# Fitting a minibinder to a GK1464-like domain

How can a small protein grip a sheet edge where acidic side chains crowd around nonpolar ones? Covering the nonpolar groups is generally favorable, but covering a charge costs it contact with water. This site on the GK1464-like domain-containing protein from Bacillaceae poses that problem. All structures and outcomes here are computed, not measured in experiments.

Target sequence: MDNISREALISEMNDTLKHMLEKYDLDDIGIFEEEGEGNRFYLGYTVRKNGEVFMIHMPFEKDENGNLARLEKSWAIESDEVDTRGYDNLDDVFNYLEMGF

Starting binder, 88 residues: MDRKLAVRLTADVMTFARAALRALAKNPGEGHVYDRILERQTLDAFRRLTRELGLPPQPVEVEARADAREVVISVRTPEGVLTYHLYA

Here is the predicted structure of the unmutated complex.
Amino acid sequence: MDNISREALISEMNDTLKHMLEKYDLDDIGIFEEEGEGNRFYLGYTVRKNGEVFMIHMPFEKDENGNLARLEKSWAIESDEVDTRGYDNLDDVFNYLEMGF
Amino acid sequence: MDRKLAVRLTADVMTFARAALRALAKNPGEGHVYDRILERQTLDAFRRLTRELGLPPQPVEVEARADAREVVISVRTPEGVLTYHLYA
């Protein structure tokens, strides 16, 4: 299991934001992180698509050096009306959102 | 504040903060002065939207790094702290 620094991962995500904005026809996109219980950590994107706001995130555990180990290789989608998970990649996430969910 | 409400409200604030970042990037000056301006404007936007929803003041912190074209917004909810990174 490969651990990655939080900063390196956020930097990588930042480098892709413009690409995602254009590729998935988003109104806006940003990076979010959330500390959970214990060493649980969530990292992902907050997007606005067709006026609706979605959180798209993946769970990690922080190790003793602050590096992140991925707990699942799947994305979760969260909004006011949606709470679903198990998406293997971002294309699957945005295909779901484009089909009107 | 409710977590899902914090997400929606911060998303609106991010749109405003991105516009402010772009505007300040066109006017070079002292970096730490821009940091304070961005922080104040972003915080004011958050507070204004909070009032428009009829909510009491919320525990929010804003940090800006104009030289990195970044604004970071942290919102405390009963479920934890949500941190958002906005880049322009």

The binder's third strand pairs with the target's backbone at Ile31 and Glu33, while its first helix lies across the target's sheet. Each trial makes one replacement in the incumbent, the best binder design so far.

## The paired strand and the start of the helix

Problem: In trial 1, is predicted binding gained or reduced with leucine in place of Val81?

Solution: Neither; it is about unchanged. Valine, on the third strand, only grazes target Glu33, Glu34 and Glu35. With leucine, a backbone hydrogen bond forms to Glu35, but binder Tyr87 loses contact with target Ile31. The changes may offset each other, and valine stays.

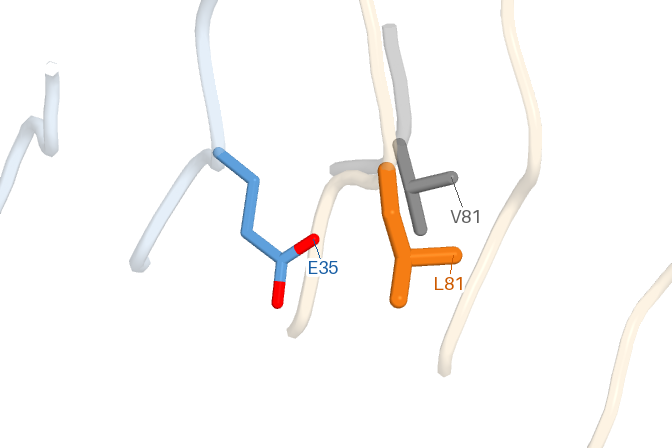
Leucine in place of Val81 near target Glu35, with the old side chain gray, the new one orange and target residues blue. Dashes in these pictures mark polar contacts in a single prediction; only those that persist from model to model count as bonds in the text.

Problem: Is modelled binding tighter or looser in trial 2, with asparagine in place of Lys4?

Solution: Neither, really. The helix lysine rests against target Ser79 and hydrogen bonds to its backbone, whereas the shorter asparagine just brushes target Asp80. The Ser79 contacts appear dispensable, though lysine is kept.

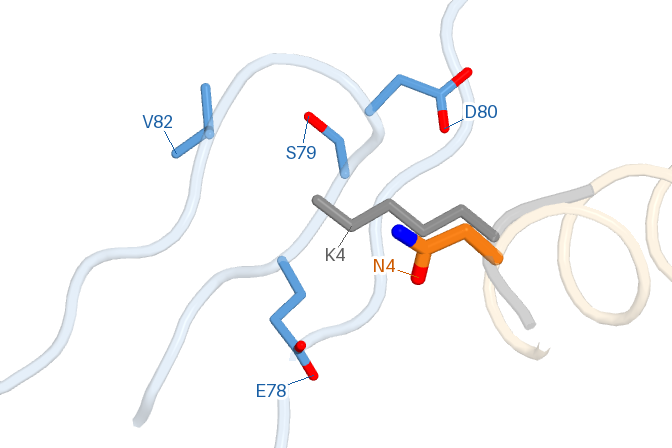
Asparagine in place of Lys4, near target Ser79 and Asp80.

Problem: In trial 3, how would valine in place of Thr83 change the interaction with the target?

Solution: It is predicted to change little. Both strand residues pair with the backbone of target Glu33 and lie against that residue. They share a branched shape, which suggests that the hydroxyl adds little. Threonine stays.

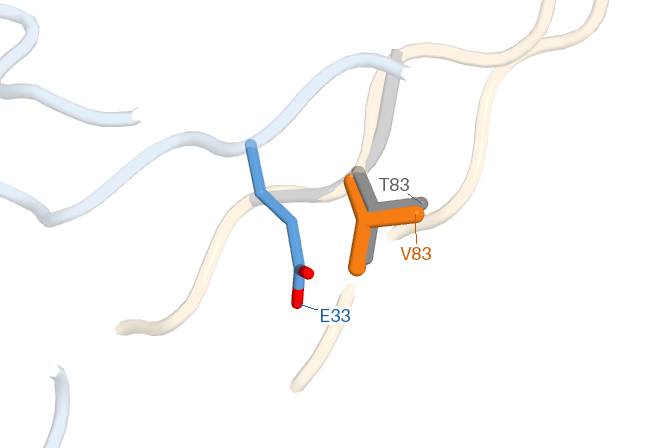
Valine in place of Thr83, beside target Glu33.

Problem: With isoleucine in place of Leu82, does trial 4 retain, exceed or fall short of the incumbent's predicted binding?

Solution: It retains it. Either isomer sits against target Glu34, so this strand position seems tolerant of a shift in branching. The incumbent stands.

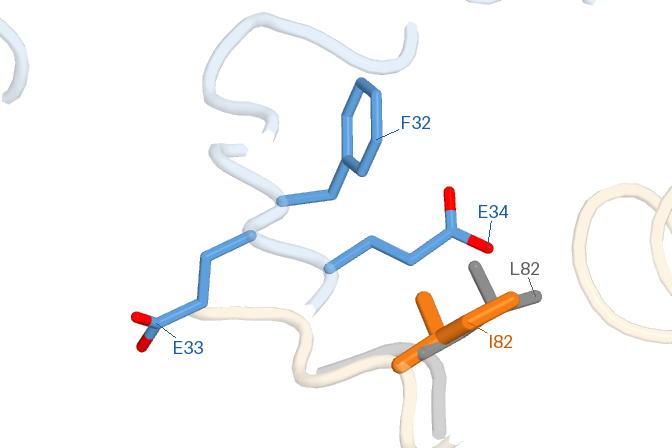
Isoleucine in place of Leu82, near target Phe32, Glu33 and Glu34.

Problem: Would you expect a stronger or weaker binder from trial 5, with arginine in place of Lys4?

Solution: Neither; the prediction is comparable to before. Arginine trades lysine's contacts with target Ser79 for a salt bridge to target Glu78. Lysine, asparagine and arginine all fare alike, so this position probably contributes little. Lysine remains.

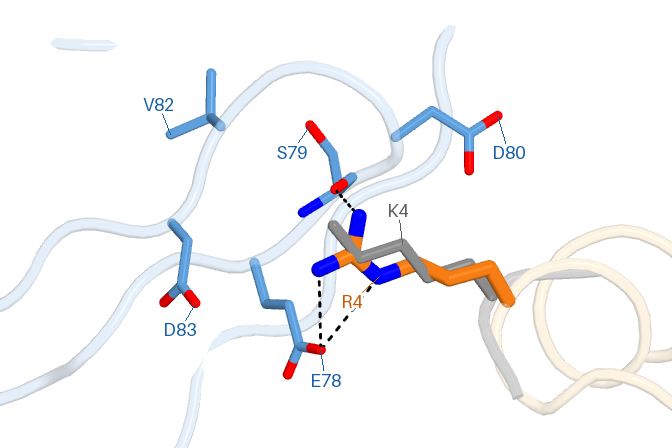
Arginine in place of Lys4, near target Glu78, Ser79 and Asp80.

## The helix beside target Asp28

Problem: Does trial 6 gain or lose computed binding with asparagine in place of Arg18?

Solution: Neither; it holds about level. Arginine forms a salt bridge with target Asp28 and a hydrogen bond to the backbone of target Ile29. Asparagine keeps the latter while nestling against Asp28 and hydrogen bonding to it, which may compensate for the missing charge. It is not adopted.

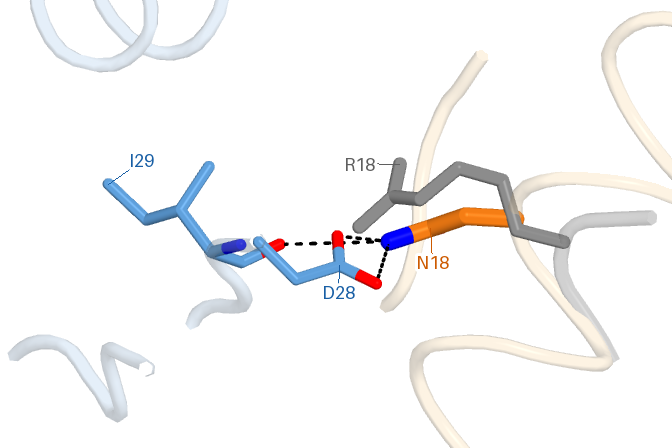
Asparagine in place of Arg18, beside target Asp28 and Ile29.

Problem: Tighter or looser binding in trial 7, with lysine in place of Arg18?

Solution: Tighter, by prediction, and this becomes the incumbent. Lysine preserves both of arginine's interactions and also presses against target Asp28. Nearby, binder Met14 gains contact with target Asp28 and Ile29. The advantage may come from combining charge with close fit, since arginine and asparagine each offer Asp28 only one of these.

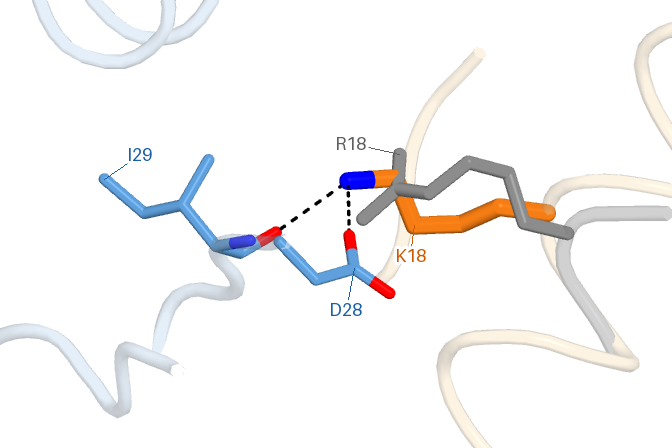
Lysine in place of Arg18, beside target Asp28 and Ile29.

Problem: How would tyrosine in place of Met14 alter the interaction in trial 8?

Solution: It is predicted to weaken it greatly. Methionine fits against target Asp28 and Ile29, while tyrosine hardly engages either. A flexible chain can probably follow this surface where a rigid ring cannot. Methionine stays.

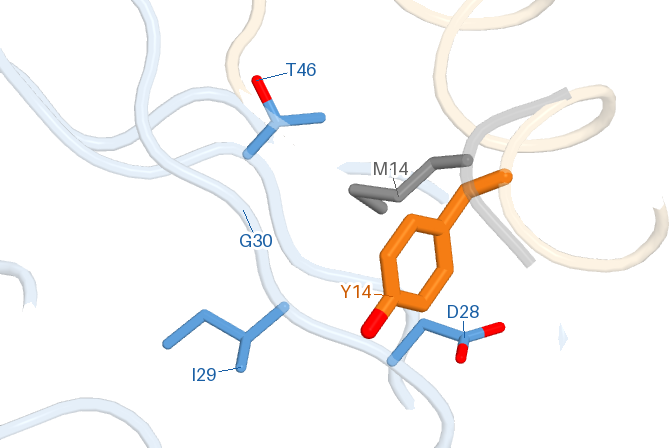
Tyrosine in place of Met14, near target Asp28, Ile29 and Thr46.

## The sheet edge and its glutamates

Problem: In trial 9, does serine in place of His85 match, exceed or fall short of the incumbent's binding?

Solution: It falls far short in the prediction. Histidine lies against target Ile10, Ile31 and Glu33 and hydrogen bonds to Glu33. Serine keeps only the backbone pairing with Ile31, and binder Met14 and Tyr84 lose contacts too. Strand pairing apparently needs the support of a larger side chain here, and serine is dropped.

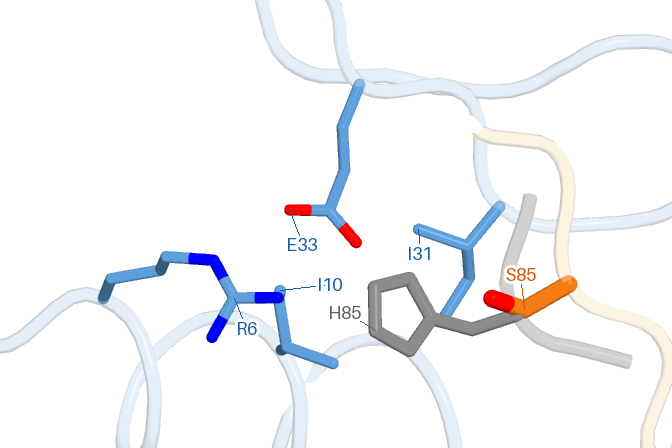
Serine in place of His85, near target Ile10, Ile31 and Glu33.

Problem: With serine in place of Tyr87, would you call the trial 10 design a stronger or weaker binder?

Solution: Weaker, as modelled. The tyrosine leans on Asn14 in a target helix, and serine substitutes a hydrogen bond to the same residue. That bond must compete with water and is probably worth less than the ring's broad contact. Tyrosine is kept.

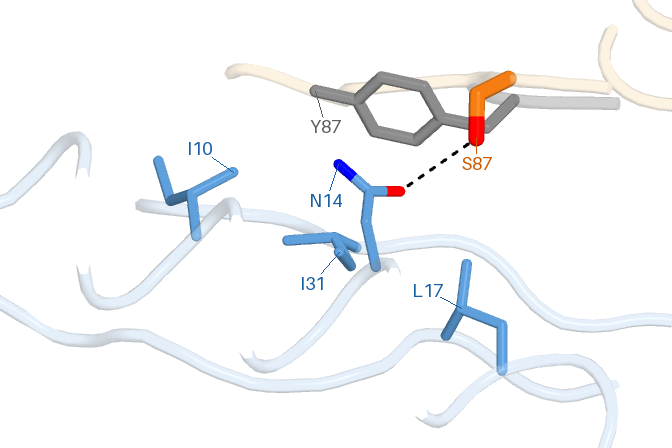
Serine in place of Tyr87, near target Asn14, Leu17 and Ile31.

Problem: Is binding gained or reduced in trial 11, with tryptophan in place of Arg3?

Solution: Predicted binding is sharply reduced. From the helix, arginine forms salt bridges to target Glu34 and Glu78 and touches target Met55. Neutral tryptophan cannot supply those bridges, a plausible cause, but the variant's placement is too uncertain to describe its contacts. Arginine stays.

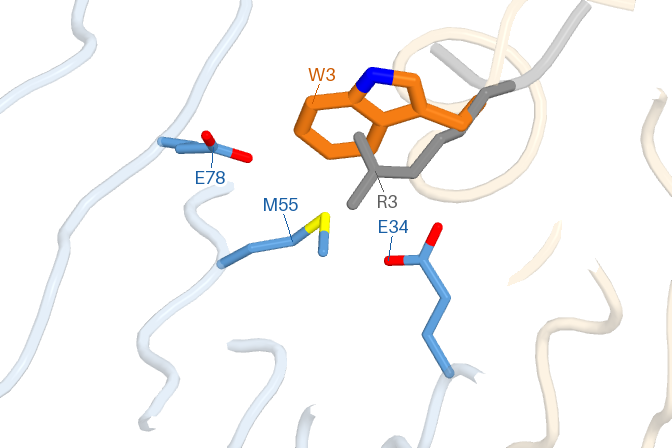
Tryptophan in place of Arg3, with target Glu34, Met55 and Glu78.

Problem: Does trial 12 tighten or loosen binding with tryptophan in place of Thr83?

Solution: It loosens computed binding. Tryptophan keeps threonine's contacts with target Glu33 and reaches target Glu35 as well, yet binder Met14 loses its hold on target Asp28 and Ile29. Since valine is tolerated, a compact branched residue may suit this strand position better than a bulky one. The incumbent stands.

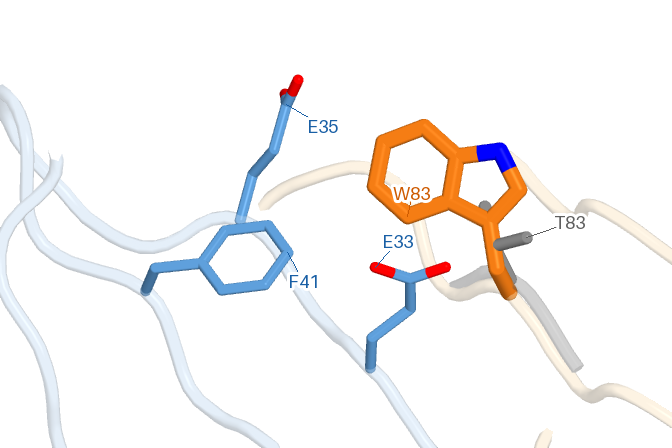
Tryptophan in place of Thr83, near target Glu33, Glu35 and Phe41.

Problem: What would phenylalanine in place of His85 do to the interaction in trial 13?

Solution: It is predicted to strengthen it, and the replacement is carried forward. Phenylalanine covers target Ile10, Ile31 and Glu33 and keeps the backbone pairing, giving up histidine's hydrogen bond to Glu33. Binder Tyr87 also regains target Ile31. Taken with serine's result, this suggests that the two isoleucines favor a ring, preferably a nonpolar one.

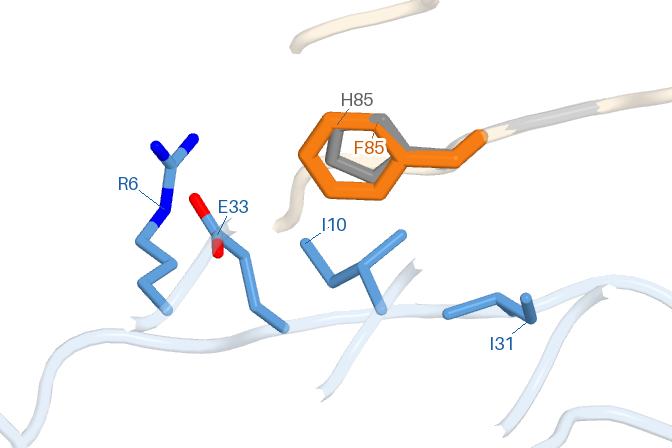
Phenylalanine in place of His85, near target Ile10, Ile31 and Glu33.

## The helix flanks and a binder loop

Problem: With phenylalanine in place of Asp12, does trial 14 retain, exceed or fall short of the incumbent's binding?

Solution: It exceeds it by a large predicted margin and becomes the incumbent. Aspartate forms a salt bridge with target Arg48, while phenylalanine has no lasting contact with the target. Along the helix, binder Ala6 now meets target Met55, and binder Val7 meets target Glu78 and Ser79, though some other contacts lapse. The helix may settle differently, but the contacts do not explain so large a gain.

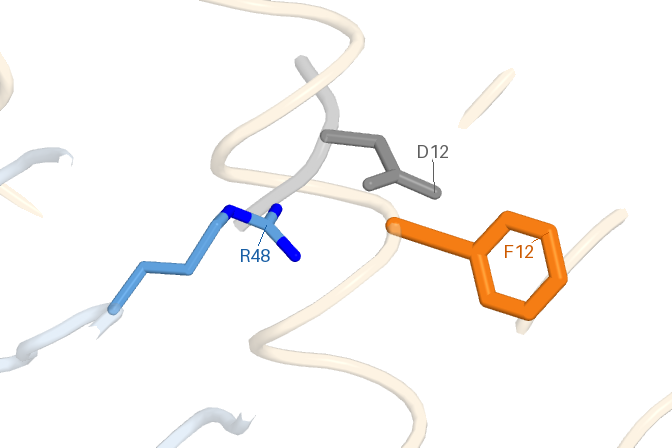
Phenylalanine in place of Asp12, with target Arg48.

Problem: Would histidine in place of Glu79 make a stronger or weaker binder in trial 15?

Solution: Neither; modelled binding is comparable. This loop glutamate only skims target Glu35, and histidine similarly skims target Glu35, Gly36 and Glu37. The position is probably too peripheral for its charge to matter. Glutamate remains.

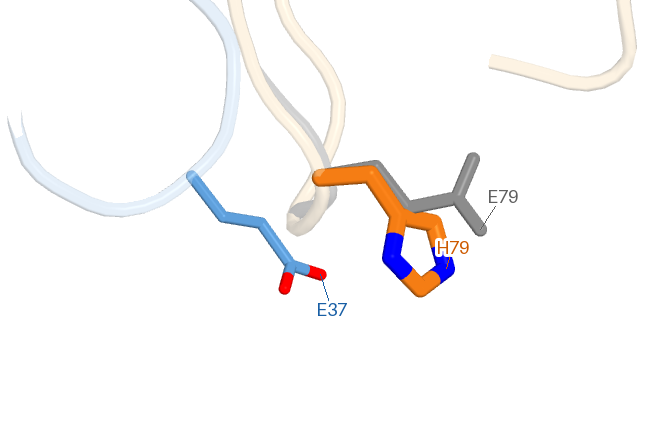
Histidine in place of Glu79, near target Glu37.

Problem: In trial 16, is binding gained or reduced with aspartate in place of Ala6?

Solution: Greatly reduced, according to the prediction. Both residues touch target Met55, but aspartate brings a negative charge close to target Glu34, and binder Arg8 loses its salt bridge to target Asp80. Repulsion and the cost of holding a charge against methionine are likely causes. Alanine stays.

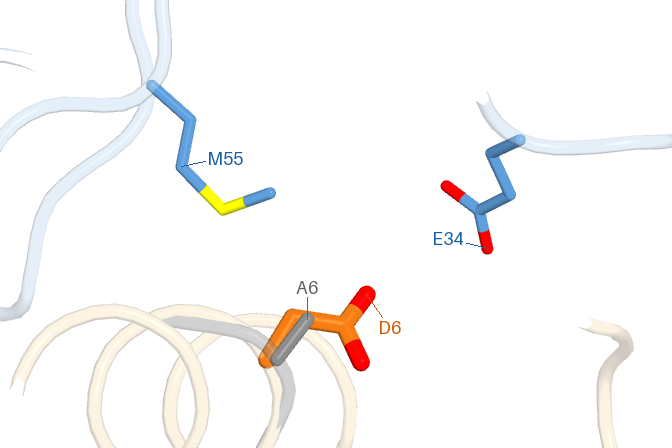
Aspartate in place of Ala6, near target Glu34 and Met55.

## The whole interface

The best design carries lysine in place of Arg18, phenylalanine in place of His85 and phenylalanine in place of Asp12. It is predicted to bind far better than the starting design, with a confidently modelled interface.

Final binder: MDRKLAVRLTAFVMTFAKAALRALAKNPGEGHVYDRILERQTLDAFRRLTRELGLPPQPVEVEARADAREVVISVRTPEGVLTYFLYA

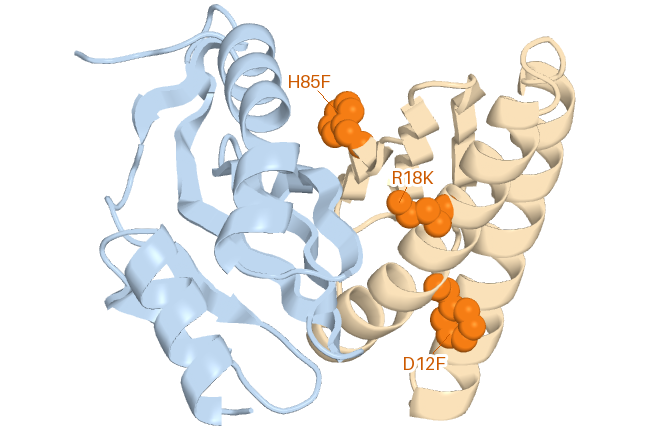
The final complex, with the target pale blue, the binder pale orange and side chains that differ from the start as orange spheres.

What does this target want from a binder? Along the strand, the predictions favor backbone pairing with target Ile31, Glu33 and Glu35. They support it with a compact residue at binder position 83, a nonpolar ring at 85 over target Ile10 and Ile31, and tyrosine at 87 against the target's helix.

On the binder's helix, they favor arginine at 3 for target Glu34 and Glu78, lysine at 18 for target Asp28, small neutral alanine at 6 and flexible methionine at 14. Phenylalanine is preferred to aspartate at 12, for unclear reasons. Binder positions 4, 79, 81 and 82 tolerate the replacements tried. The predictions argue against a negative charge at 6, bulky rings at 3, 14 or 83, and shrinking the rings at 85 or 87 to serine.